# Editing a nanobody against phosphoglycolate phosphatase

The starting design is a nanobody (VHH) that sits on a largely helical face of a gammaproteobacterial phosphoglycolate phosphatase. All structures and outcomes here are computational predictions, untested in the lab.

Target: MICGTQPALVMFDLDGTLVDSVPDLARAVDLMLEGIGRAPAGEDKVRRWVGNGADMLVRRALAGGFEVDSDPLGGELFPIARELFLAAYAQANGRNSHIYPGVEALLEHYQAQGVPMAVVTNKPGSFTTELLDQLQLARYFPVVVAGDSLDQRKPHPAPLLHACSALGVEPDRALMIGDSKVDVEAARAAGCPVVCVSYGYNHGEAIQDAGADRVVDSLRELLPLNTQ

Starting nanobody: QVQLVESGGGLVQAGGSLRLSCAASGRTDGIIMMGWFRQAPGKERESVAAILLKSGLTHYADSVKGRFTISRDNSKNTVYLQMNSLKPEDTAVYYCAALALLLGRGLEFEKYWGQGTQVTVSS

The predicted pose of the binder on its target:
């Protein structure tokens, strides 16, 4: 797609690409921390921690940082913290989440062109389905690969390869659209072209350095110039 | 809107056992976790044990592991603390606590506390 023909499949990350969900995730993290008697993390830290699945987000919040390698209290507290987070996020999901500008225009374009689309996210499946339904996005995505759909998640290529297989598309014809180096690494490992948006969550690093084929400020930039 | 009533405290000799009960009443459907805290004279209140009502998952302070057991009876909205092999340093006022997820205008946890029950362990 980037320098050639239209993609045969377009795969999207959800959080930070299609939907700004960090306010809800941060509220759930901070409620979890309060429930175990700890200080809140705050939205800025949570933006840096998102992208590697709910369990990792909980572990980072317990550790108070991105690296989680030794937190003895975190190890014993993790099952309780996880349940508190999931209970809080089940109620928070969708309350202050919104679709980024330009997203719906691109989804309508590919739907009109008959290009199949998939969501490939590390977000747990129940929350993914609920968020897509609440924001009326589910109709665009015959395939959803969530964080608990497979044994492996991004940056492993398996979720992207699974979506390609499910829709009968070779990886080099399947475009990945994401917002982080996790998406770029997964796409490179799968053999897929990759575009990143600049407005998402990249663990506090500049997305321009992640190695995507292209970086855009809005998904509208992927529309043909003469579609008006 | 949640009321917590503890019972079962008292005086016991070292090495003995006590069983505390905490019954929740009122709007209990939002409670996700219950537990016990204790406060000895001149010390800060500290967590002792907690239980998630839905899953039954538990957590214990290191000082009580292997000696205390928290359990629940969801049909009675009651949690129990079985305290075995009691030591003089377990002497404290024991408080039941409940954490409820409030779904009103904002998403918040609300914490509820009981009045406390005295546990005294004599030598």
């Amino acid at each position: 797609m980037i320098c050639g023909t239209q993609p045969a499949l377009v795969m999207f990350d959800l959080d930070g690409t299609l939907v700004d969900s960090v306010p809800d995730l941060a509220r759930a993290v901070d409620l979890m921390l309060e429930g175990i008697g700890r200080a809140p993390a705050g939205e800025d830290k949570v933006r840096r921690w998102v992208g590697n699945g709910a369990d990792m987000l909980v572990r980072r919040a317990l550790a108070g940082g991105f690296e989680v390698d030794s937190d003895p209290l975190g190890g014993e507290l993790f099952p309780i913290a996880r349940e508190l987070f999931l209970a809080a996020y089940a109620q928070a999901n969708g309350r202050n989440s919104h679709i980024y500008p330009g997203v719906e225009a691109l989804l309508e374009h590919y739907q009109a062109q008959g290009v199949p689309m998939a969501v490939v996210t590390n977000k747990p499946g129940s929350f993914t389905t609920e968020l897509l339904d609440q924001l009326q996005l589910a109709r665009y995505f015959p395939v959803v690969v969530a964080g608990d759909s497979l044994d492996q998640r991004k940056p492993h290529p398996a979720p992207l390869l699974h979506a390609c297989s499910a829709l009968g598309v070779e990886p080099d014809r399947a475009l990945m659209i994401g917002d982080s180096k996790v998406d770029v690494e997964a796409a490179r490992a799968a053999g897929c072209p990759v575009v990143c948006v600049s407005y998402g969550y990249n663990h506090g690093e500049a997305i321009q350095d992640a190695g995507a084929d292209r970086v855009v400020d809005s998904l509208r930039e992927l529309l043909p110039l003469n579609t008006q | 809107q949640v009321q917590l009533v503890e019972s079962g405290g008292g005086l016991v000799q070292a090495g003995g056992s006590l069983r505390l009960s905490c019954a929740a009443s009122g709007r209990t459907d939002g409670i996700i976790m219950m537990g016990w805290f204790r406060q000895a004279p001149g010390k800060e209140r500290e967590s002792v044990a907690a239980i998630l009502l839905k899953s039954g998952l538990t957590h214990y302070a290191d000082s009580v592991k292997g000696r205390f057991t928290i359990s629940r009876d969801n049909s009675k909205n009651t949690v129990y603390l079985q305290m075995n092999s009691l030591k003089p340093e377990d002497t404290a006022v024991y408080y039941c606590a409940a954490l409820a997820l409030l779904l009103g205008r904002g998403l918040e946890f609300e914490k509820y506390w009981g009045q406390g029950t005295q546990v005294t362990v004599s030598s």

Numbering runs sequentially along each chain, with no antibody scheme. The nanobody's CDR2 covers target Glu76 to Glu83, while Ile32 in CDR1 rests on target Leu84. CDR3 lays hydrophobic side chains over target Leu31, Gly35, Gln91 and Ala92. In the framework, Lys65 forms a salt bridge with target Glu76, which also has the nanobody's like-charged Asp62 nearby.

## Variant 1: Leu103Val

With Leu103Val in CDR3, predicted affinity increases, and this becomes the best design so far. Valine keeps leucine's contact with target Gln91, while the nanobody gains two with target Arg95: a backbone hydrogen bond from Gly104 and packing from Leu107. The shorter side chain may let the loop settle closer.

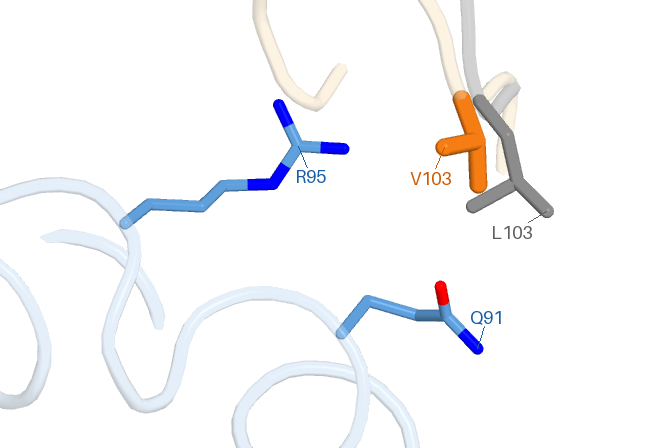
Leu103Val near target Gln91 and Arg95, with the old side chain gray, the new one orange and target residues blue. Here and below, any dashes link polar atoms that lie close in one sampled model; the text counts only contacts that most of the models share.

## Variant 2: Leu52His

Leu52His in CDR2 is predicted to be severely damaging and is dropped. Leucine lies against target Ile80, Glu83 and Leu84, but with histidine the nanobody cannot be placed reliably. A polar ring probably suits this mostly greasy patch poorly.

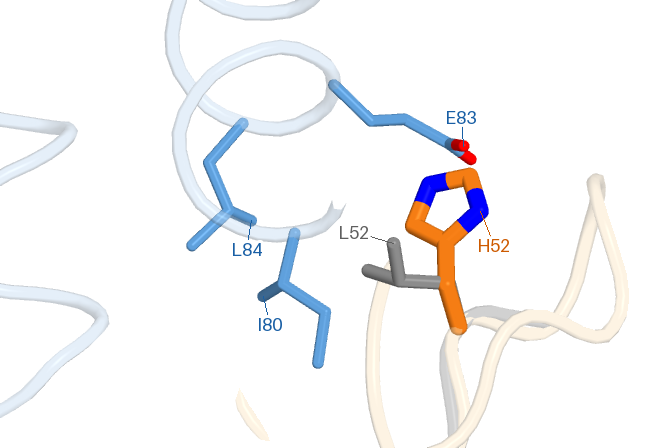
Leu52His, laid onto the earlier design's pose, with target Ile80, Glu83 and Leu84.

## Variant 3: Leu107Met

Leu107Met in CDR3 gives a far poorer predicted binder, so leucine stays. It touches target Leu31, Gln91, Ala92 and Arg95, and its backbone hydrogen-bonds to target Arg27. Methionine leaves the binding mode uncertain. Both are hydrophobic, so the long, unbranched shape may be the problem.

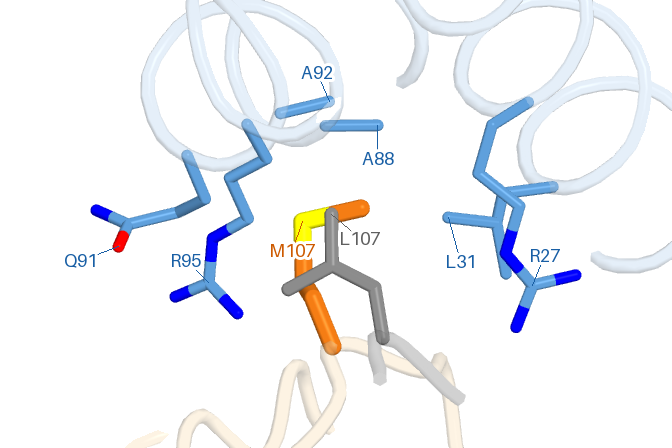
Leu107Met among target Arg27, Leu31, Ala88, Gln91, Ala92 and Arg95.

## Variant 4: Ser55Gly

Ser55Gly in CDR2 lowers predicted affinity sharply and is discarded. Serine hydrogen-bonds to target Glu83, whereas glycine makes no lasting contact. A backbone hydrogen bond between the nanobody's Arg105 and target Arg95 also disappears. Losing the hydroxyl and loosening the loop could both contribute.

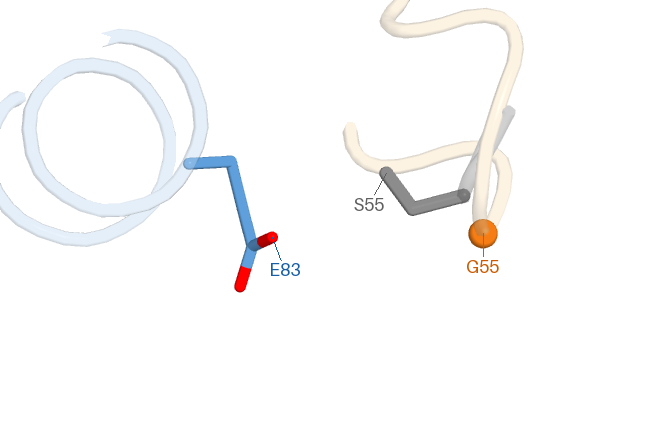
Ser55Gly beside target Glu83.

## Variant 5: Leu52Ala, Leu99Thr, Arg105Lys

Together, Leu52Ala, Leu99Thr and Arg105Lys are far inferior by the score, and none is kept. Beforehand, Leu52 covers target Ile80, Glu83 and Leu84, Leu99 rests on target Gly35, and Arg105 bonds to target Arg95 through its backbone. Afterward, no dependable pose emerges. Shrinking two leucines plausibly removes too much hydrophobic surface, though no single edit can be blamed.

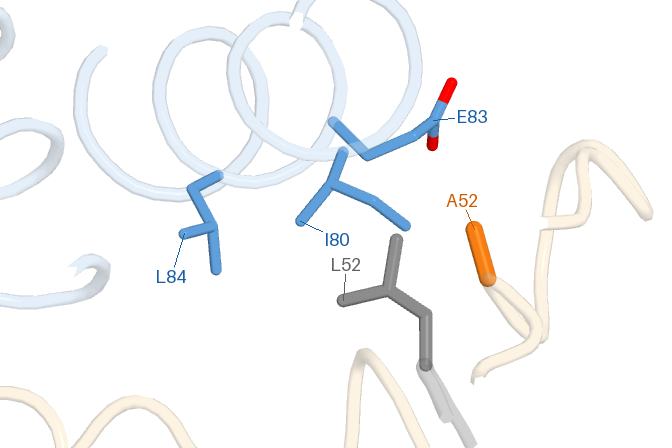
Leu52Ala with target Ile80, Glu83 and Leu84.

## Variant 6: Leu52Tyr

Leu52Tyr is expected to make a much weaker binder and is set aside. As with histidine, leucine's fit against target Ile80, Glu83 and Leu84 gives way to an uncertain pose. The spot seems ill suited to rigid rings with polar groups.

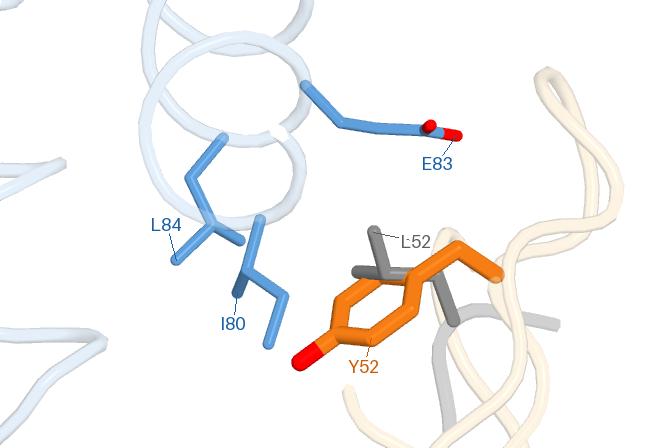
Leu52Tyr next to target Ile80, Glu83 and Leu84.

## Variant 7: Leu107Ile

Leu107Ile is predicted to be advantageous and joins Val103 in the best design so far. Isoleucine keeps the backbone bond to target Arg27 and the packing on Leu31, Gln91, Ala92 and Arg95, so the contacts do not explain the gain. Branching nearer the backbone might improve the fit or steady the loop.

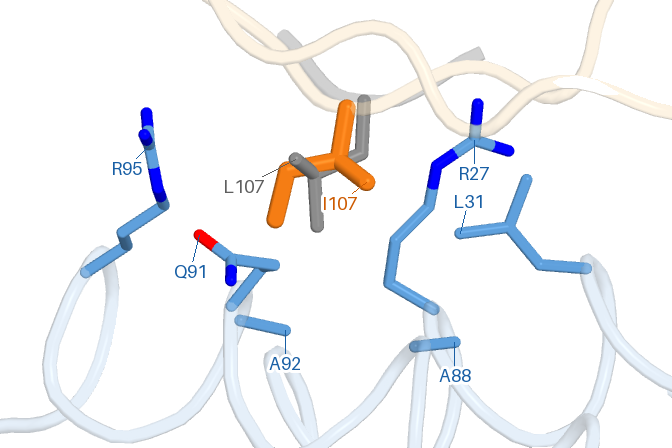
Leu107Ile among target Arg27, Leu31, Ala88, Gln91, Ala92 and Arg95.

## Variant 8: Leu57Ser, Val103Leu, Lys111Arg

Predicted affinity decreases with Leu57Ser, Val103Leu and Lys111Arg, so the set is not adopted. In CDR2, Leu57 packs against target Pro79, while serine only grazes Pro79 and Ile80. Leu103 still meets target Gln91, but the backbone bond from Arg105 to target Arg95 is lost. Arg111 adds a hydrogen bond to the backbone of target Gly35, where lysine had no stable contact. Thinner packing and the reversal of variant 1 may outweigh that addition.

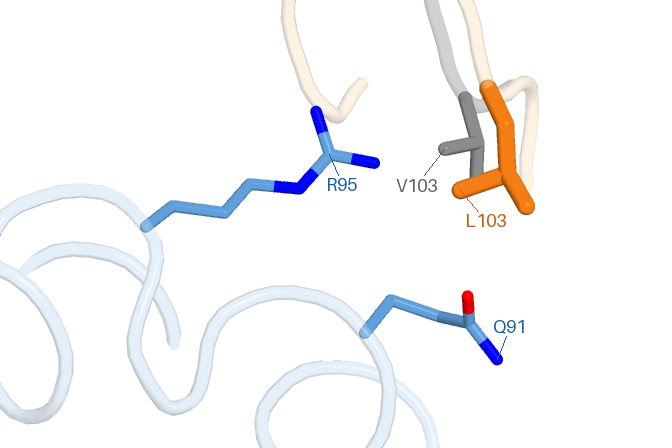
Val103Leu near target Gln91 and Arg95.

## Variant 9: Ile32Phe

Ile32Phe in CDR1 yields a much poorer predicted binder, and isoleucine stays. Both side chains touch target Leu84, and the nanobody's Leu57 even gains contact with target Glu83. The contacts leave the drop unexplained, though the ring may be too bulky.

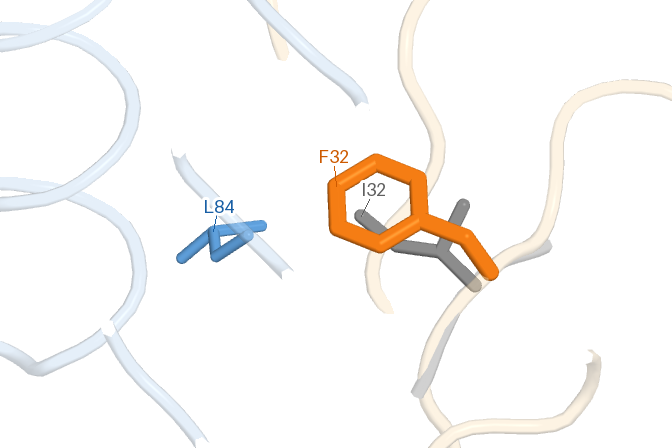
Ile32Phe beside target Leu84.

## Variant 10: Leu57Ile, Phe109Met, Lys111Arg

Leu57Ile, Phe109Met and Lys111Arg together are superior by the score, and all three enter the best design so far. Ile57 preserves the packing on target Pro79. Met109 keeps phenylalanine's contact with target Leu31 but gives up Gly35, whose backbone now accepts a hydrogen bond from Arg111. The nanobody's Met33 also picks up target Ile80. Arg111 made the same bond in variant 8, which lost ground, so the credit belongs to the combination.

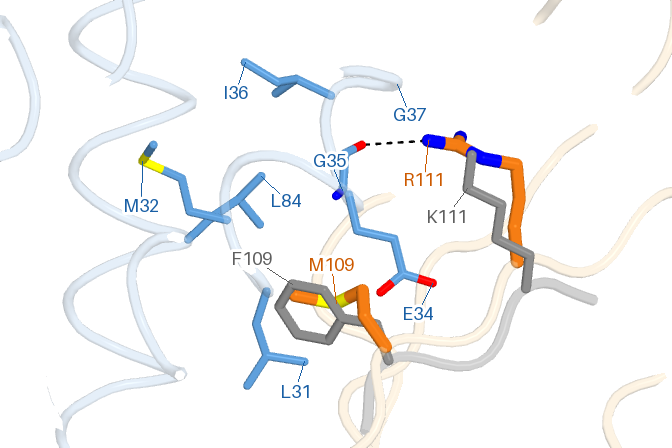
Phe109Met and Lys111Arg near target Leu31, Glu34, Gly35 and Leu84.

## Variant 11: Leu52Ile

Leu52Ile is predicted to be tolerated, without a gain that would warrant keeping it. Like leucine, isoleucine lies on target Ile80 and Glu83. The nanobody's Ile57 gains contact with Glu83 while Ser55 loses its hydrogen bond to it. That bond alone may therefore not account for variant 4.

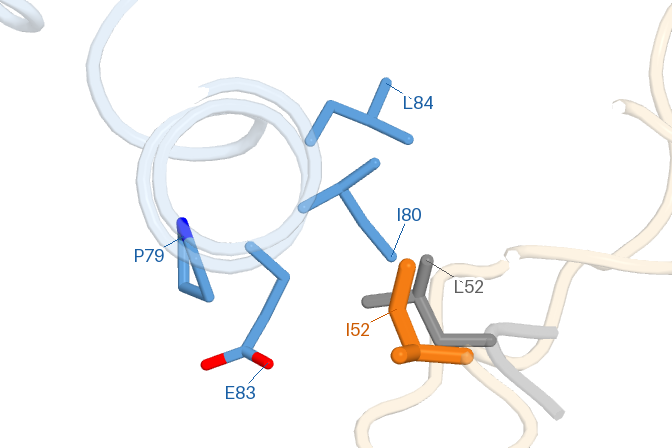
Leu52Ile with target Pro79, Ile80, Glu83 and Leu84.

## Variant 12: Leu53Gln, Arg105Glu, Gly106Glu

Leu53Gln, Arg105Glu and Gly106Glu leave predicted affinity about level and are not carried forward. Gln53 brushes target Glu83, where leucine had no regular contact, and Ser55 gains a backbone bond to that glutamate. Position 105 keeps its backbone bond to target Arg95, and position 106 still only skims it. Despite the opposite charges, neither new glutamate forms a salt bridge with Arg95.

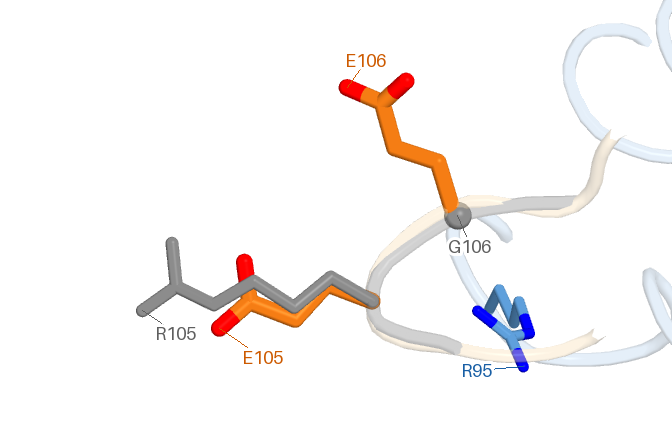
Arg105Glu and Gly106Glu near target Arg95.

## Variant 13: Leu52Met, Arg105Glu, Gly106Glu

The combination of Leu52Met, Arg105Glu and Gly106Glu is comparable by the score, so the best design so far stands. Methionine retains target Ile80 and Glu83 and also reaches Leu84, while the glutamates behave as in variant 12. Position 52 appears to accept medium-sized, non-aromatic hydrophobic residues.

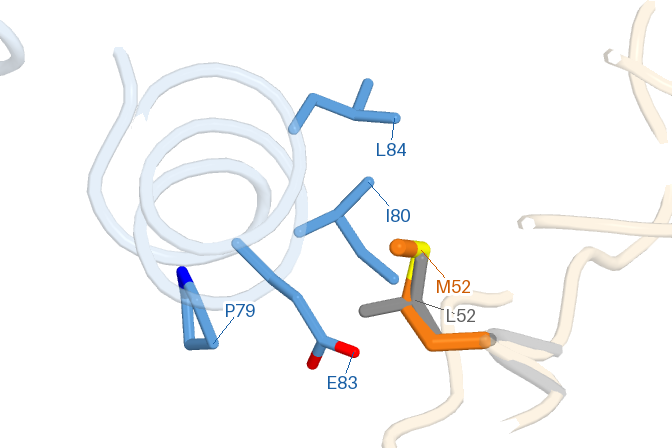
Leu52Met with target Pro79, Ile80, Glu83 and Leu84.

## Variant 14: Glu110Lys

Glu110Lys in CDR3 is predicted to be neutral and is not kept. Neither side chain engages the target consistently. A salt bridge between the nanobody's Glu108 and target Arg27 disappears, apparently at little net cost.

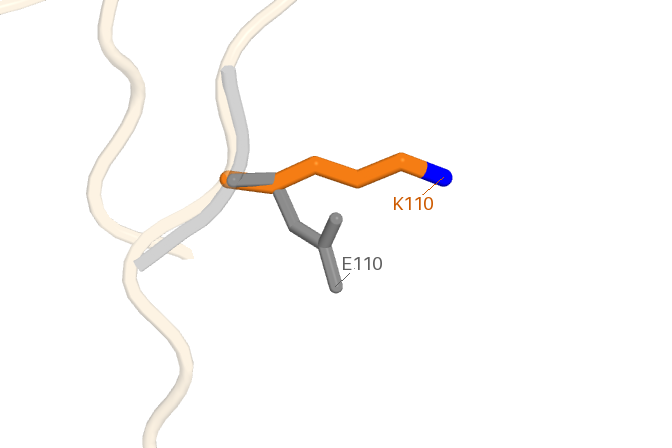
Glu110Lys, with no target residue close enough to be drawn.

## Variant 15: Arg105Glu

On its own, Arg105Glu gives a similar predicted binder, so arginine remains. The hydrogen bond to target Arg95 persists. It comes from the nanobody's backbone, which probably explains why reversing the side chain's charge matters so little.

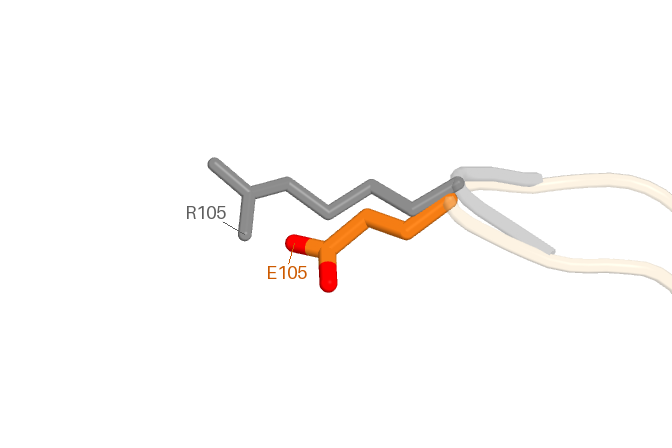
Arg105Glu, with no target residue close enough to be drawn.

## Variant 16: Ile107Val

Ile107Val is expected to bind about as strongly, and isoleucine is retained. Valine preserves the backbone bond to target Arg27 and the contacts with Leu31, Gln91, Ala92 and Arg95. Both residues branch at the beta carbon, supporting the idea that shape matters more than size here.

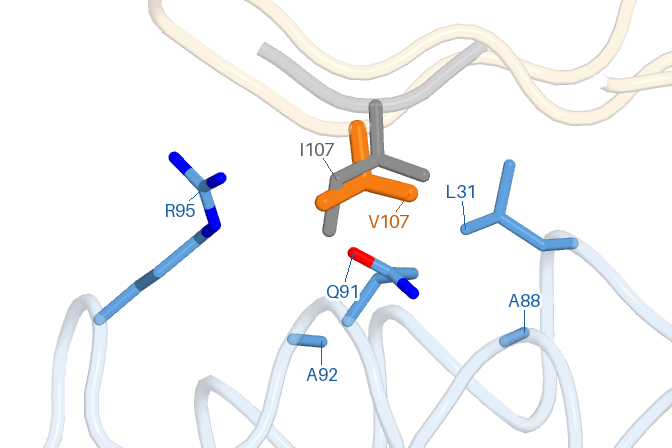
Ile107Val among target Leu31, Ala88, Gln91, Ala92 and Arg95.

## Variant 17: Met33Phe, Ser55Gly, Arg105Tyr

Met33Phe, Ser55Gly and Arg105Tyr are predicted to be highly damaging as a set and are dropped. Phe33 in CDR1 adds target Leu84 to methionine's contact with Ile80. Gly55 loses the bond to target Glu83, and Tyr105 makes only glancing contact with target Arg95 in place of the backbone bond. Ser55Gly was very costly alone, making it the leading suspect, though the others may contribute.

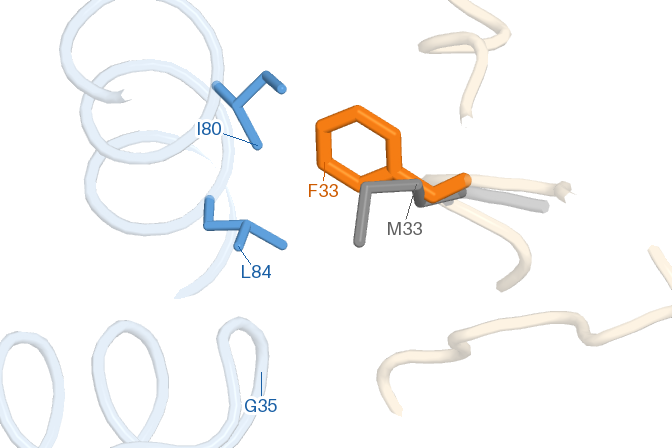
Met33Phe near target Gly35, Ile80 and Leu84.

## The final design

The best design overall is variant 10, carrying Leu57Ile, Leu103Val, Leu107Ile, Phe109Met and Lys111Arg. It is expected to be a much stronger binder than the start, and its interface is modelled with confidence.

Final nanobody: QVQLVESGGGLVQAGGSLRLSCAASGRTDGIIMMGWFRQAPGKERESVAAILLKSGITHYADSVKGRFTISRDNSKNTVYLQMNSLKPEDTAVYYCAALALLVGRGIEMERYWGQGTQVTVSS

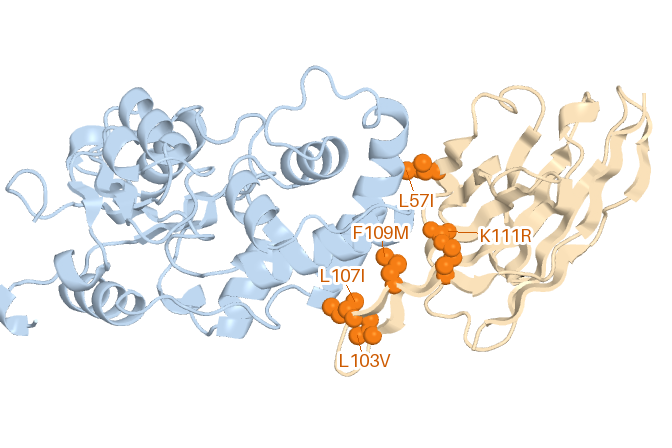
The final complex, with the target pale blue, the nanobody pale orange and side chains that differ from the start as orange spheres.

## What this target wants from a binder

The predictions favor well-fitted aliphatic side chains. Against target Ile80, Glu83 and Leu84, that means leucine, isoleucine or methionine at nanobody position 52 and isoleucine at 32. Around target Leu31, Gln91, Ala92 and Arg95, they favor isoleucine or valine at 107 and valine at 103. Ile57 on target Pro79 and Met109 on target Leu31 are supported only as a set with Arg111, which bonds to target Gly35. The nanobody's Met33, His59, Leu99 and Leu101 complete the packing, though none is tested alone.

Among the polar positions, the predictions favor keeping Ser55 beside target Glu83. The nanobody's Lys65 and Glu108 form salt bridges with target Glu76 and Arg27, while charge reversal at 105 or 110 makes little difference.

They argue against histidine or tyrosine at 52, phenylalanine at 32, glycine at 55 and methionine at 107. Small replacements for the hydrophobic residues at 52, 57 and 99 also look risky, although that evidence comes only from combined edits.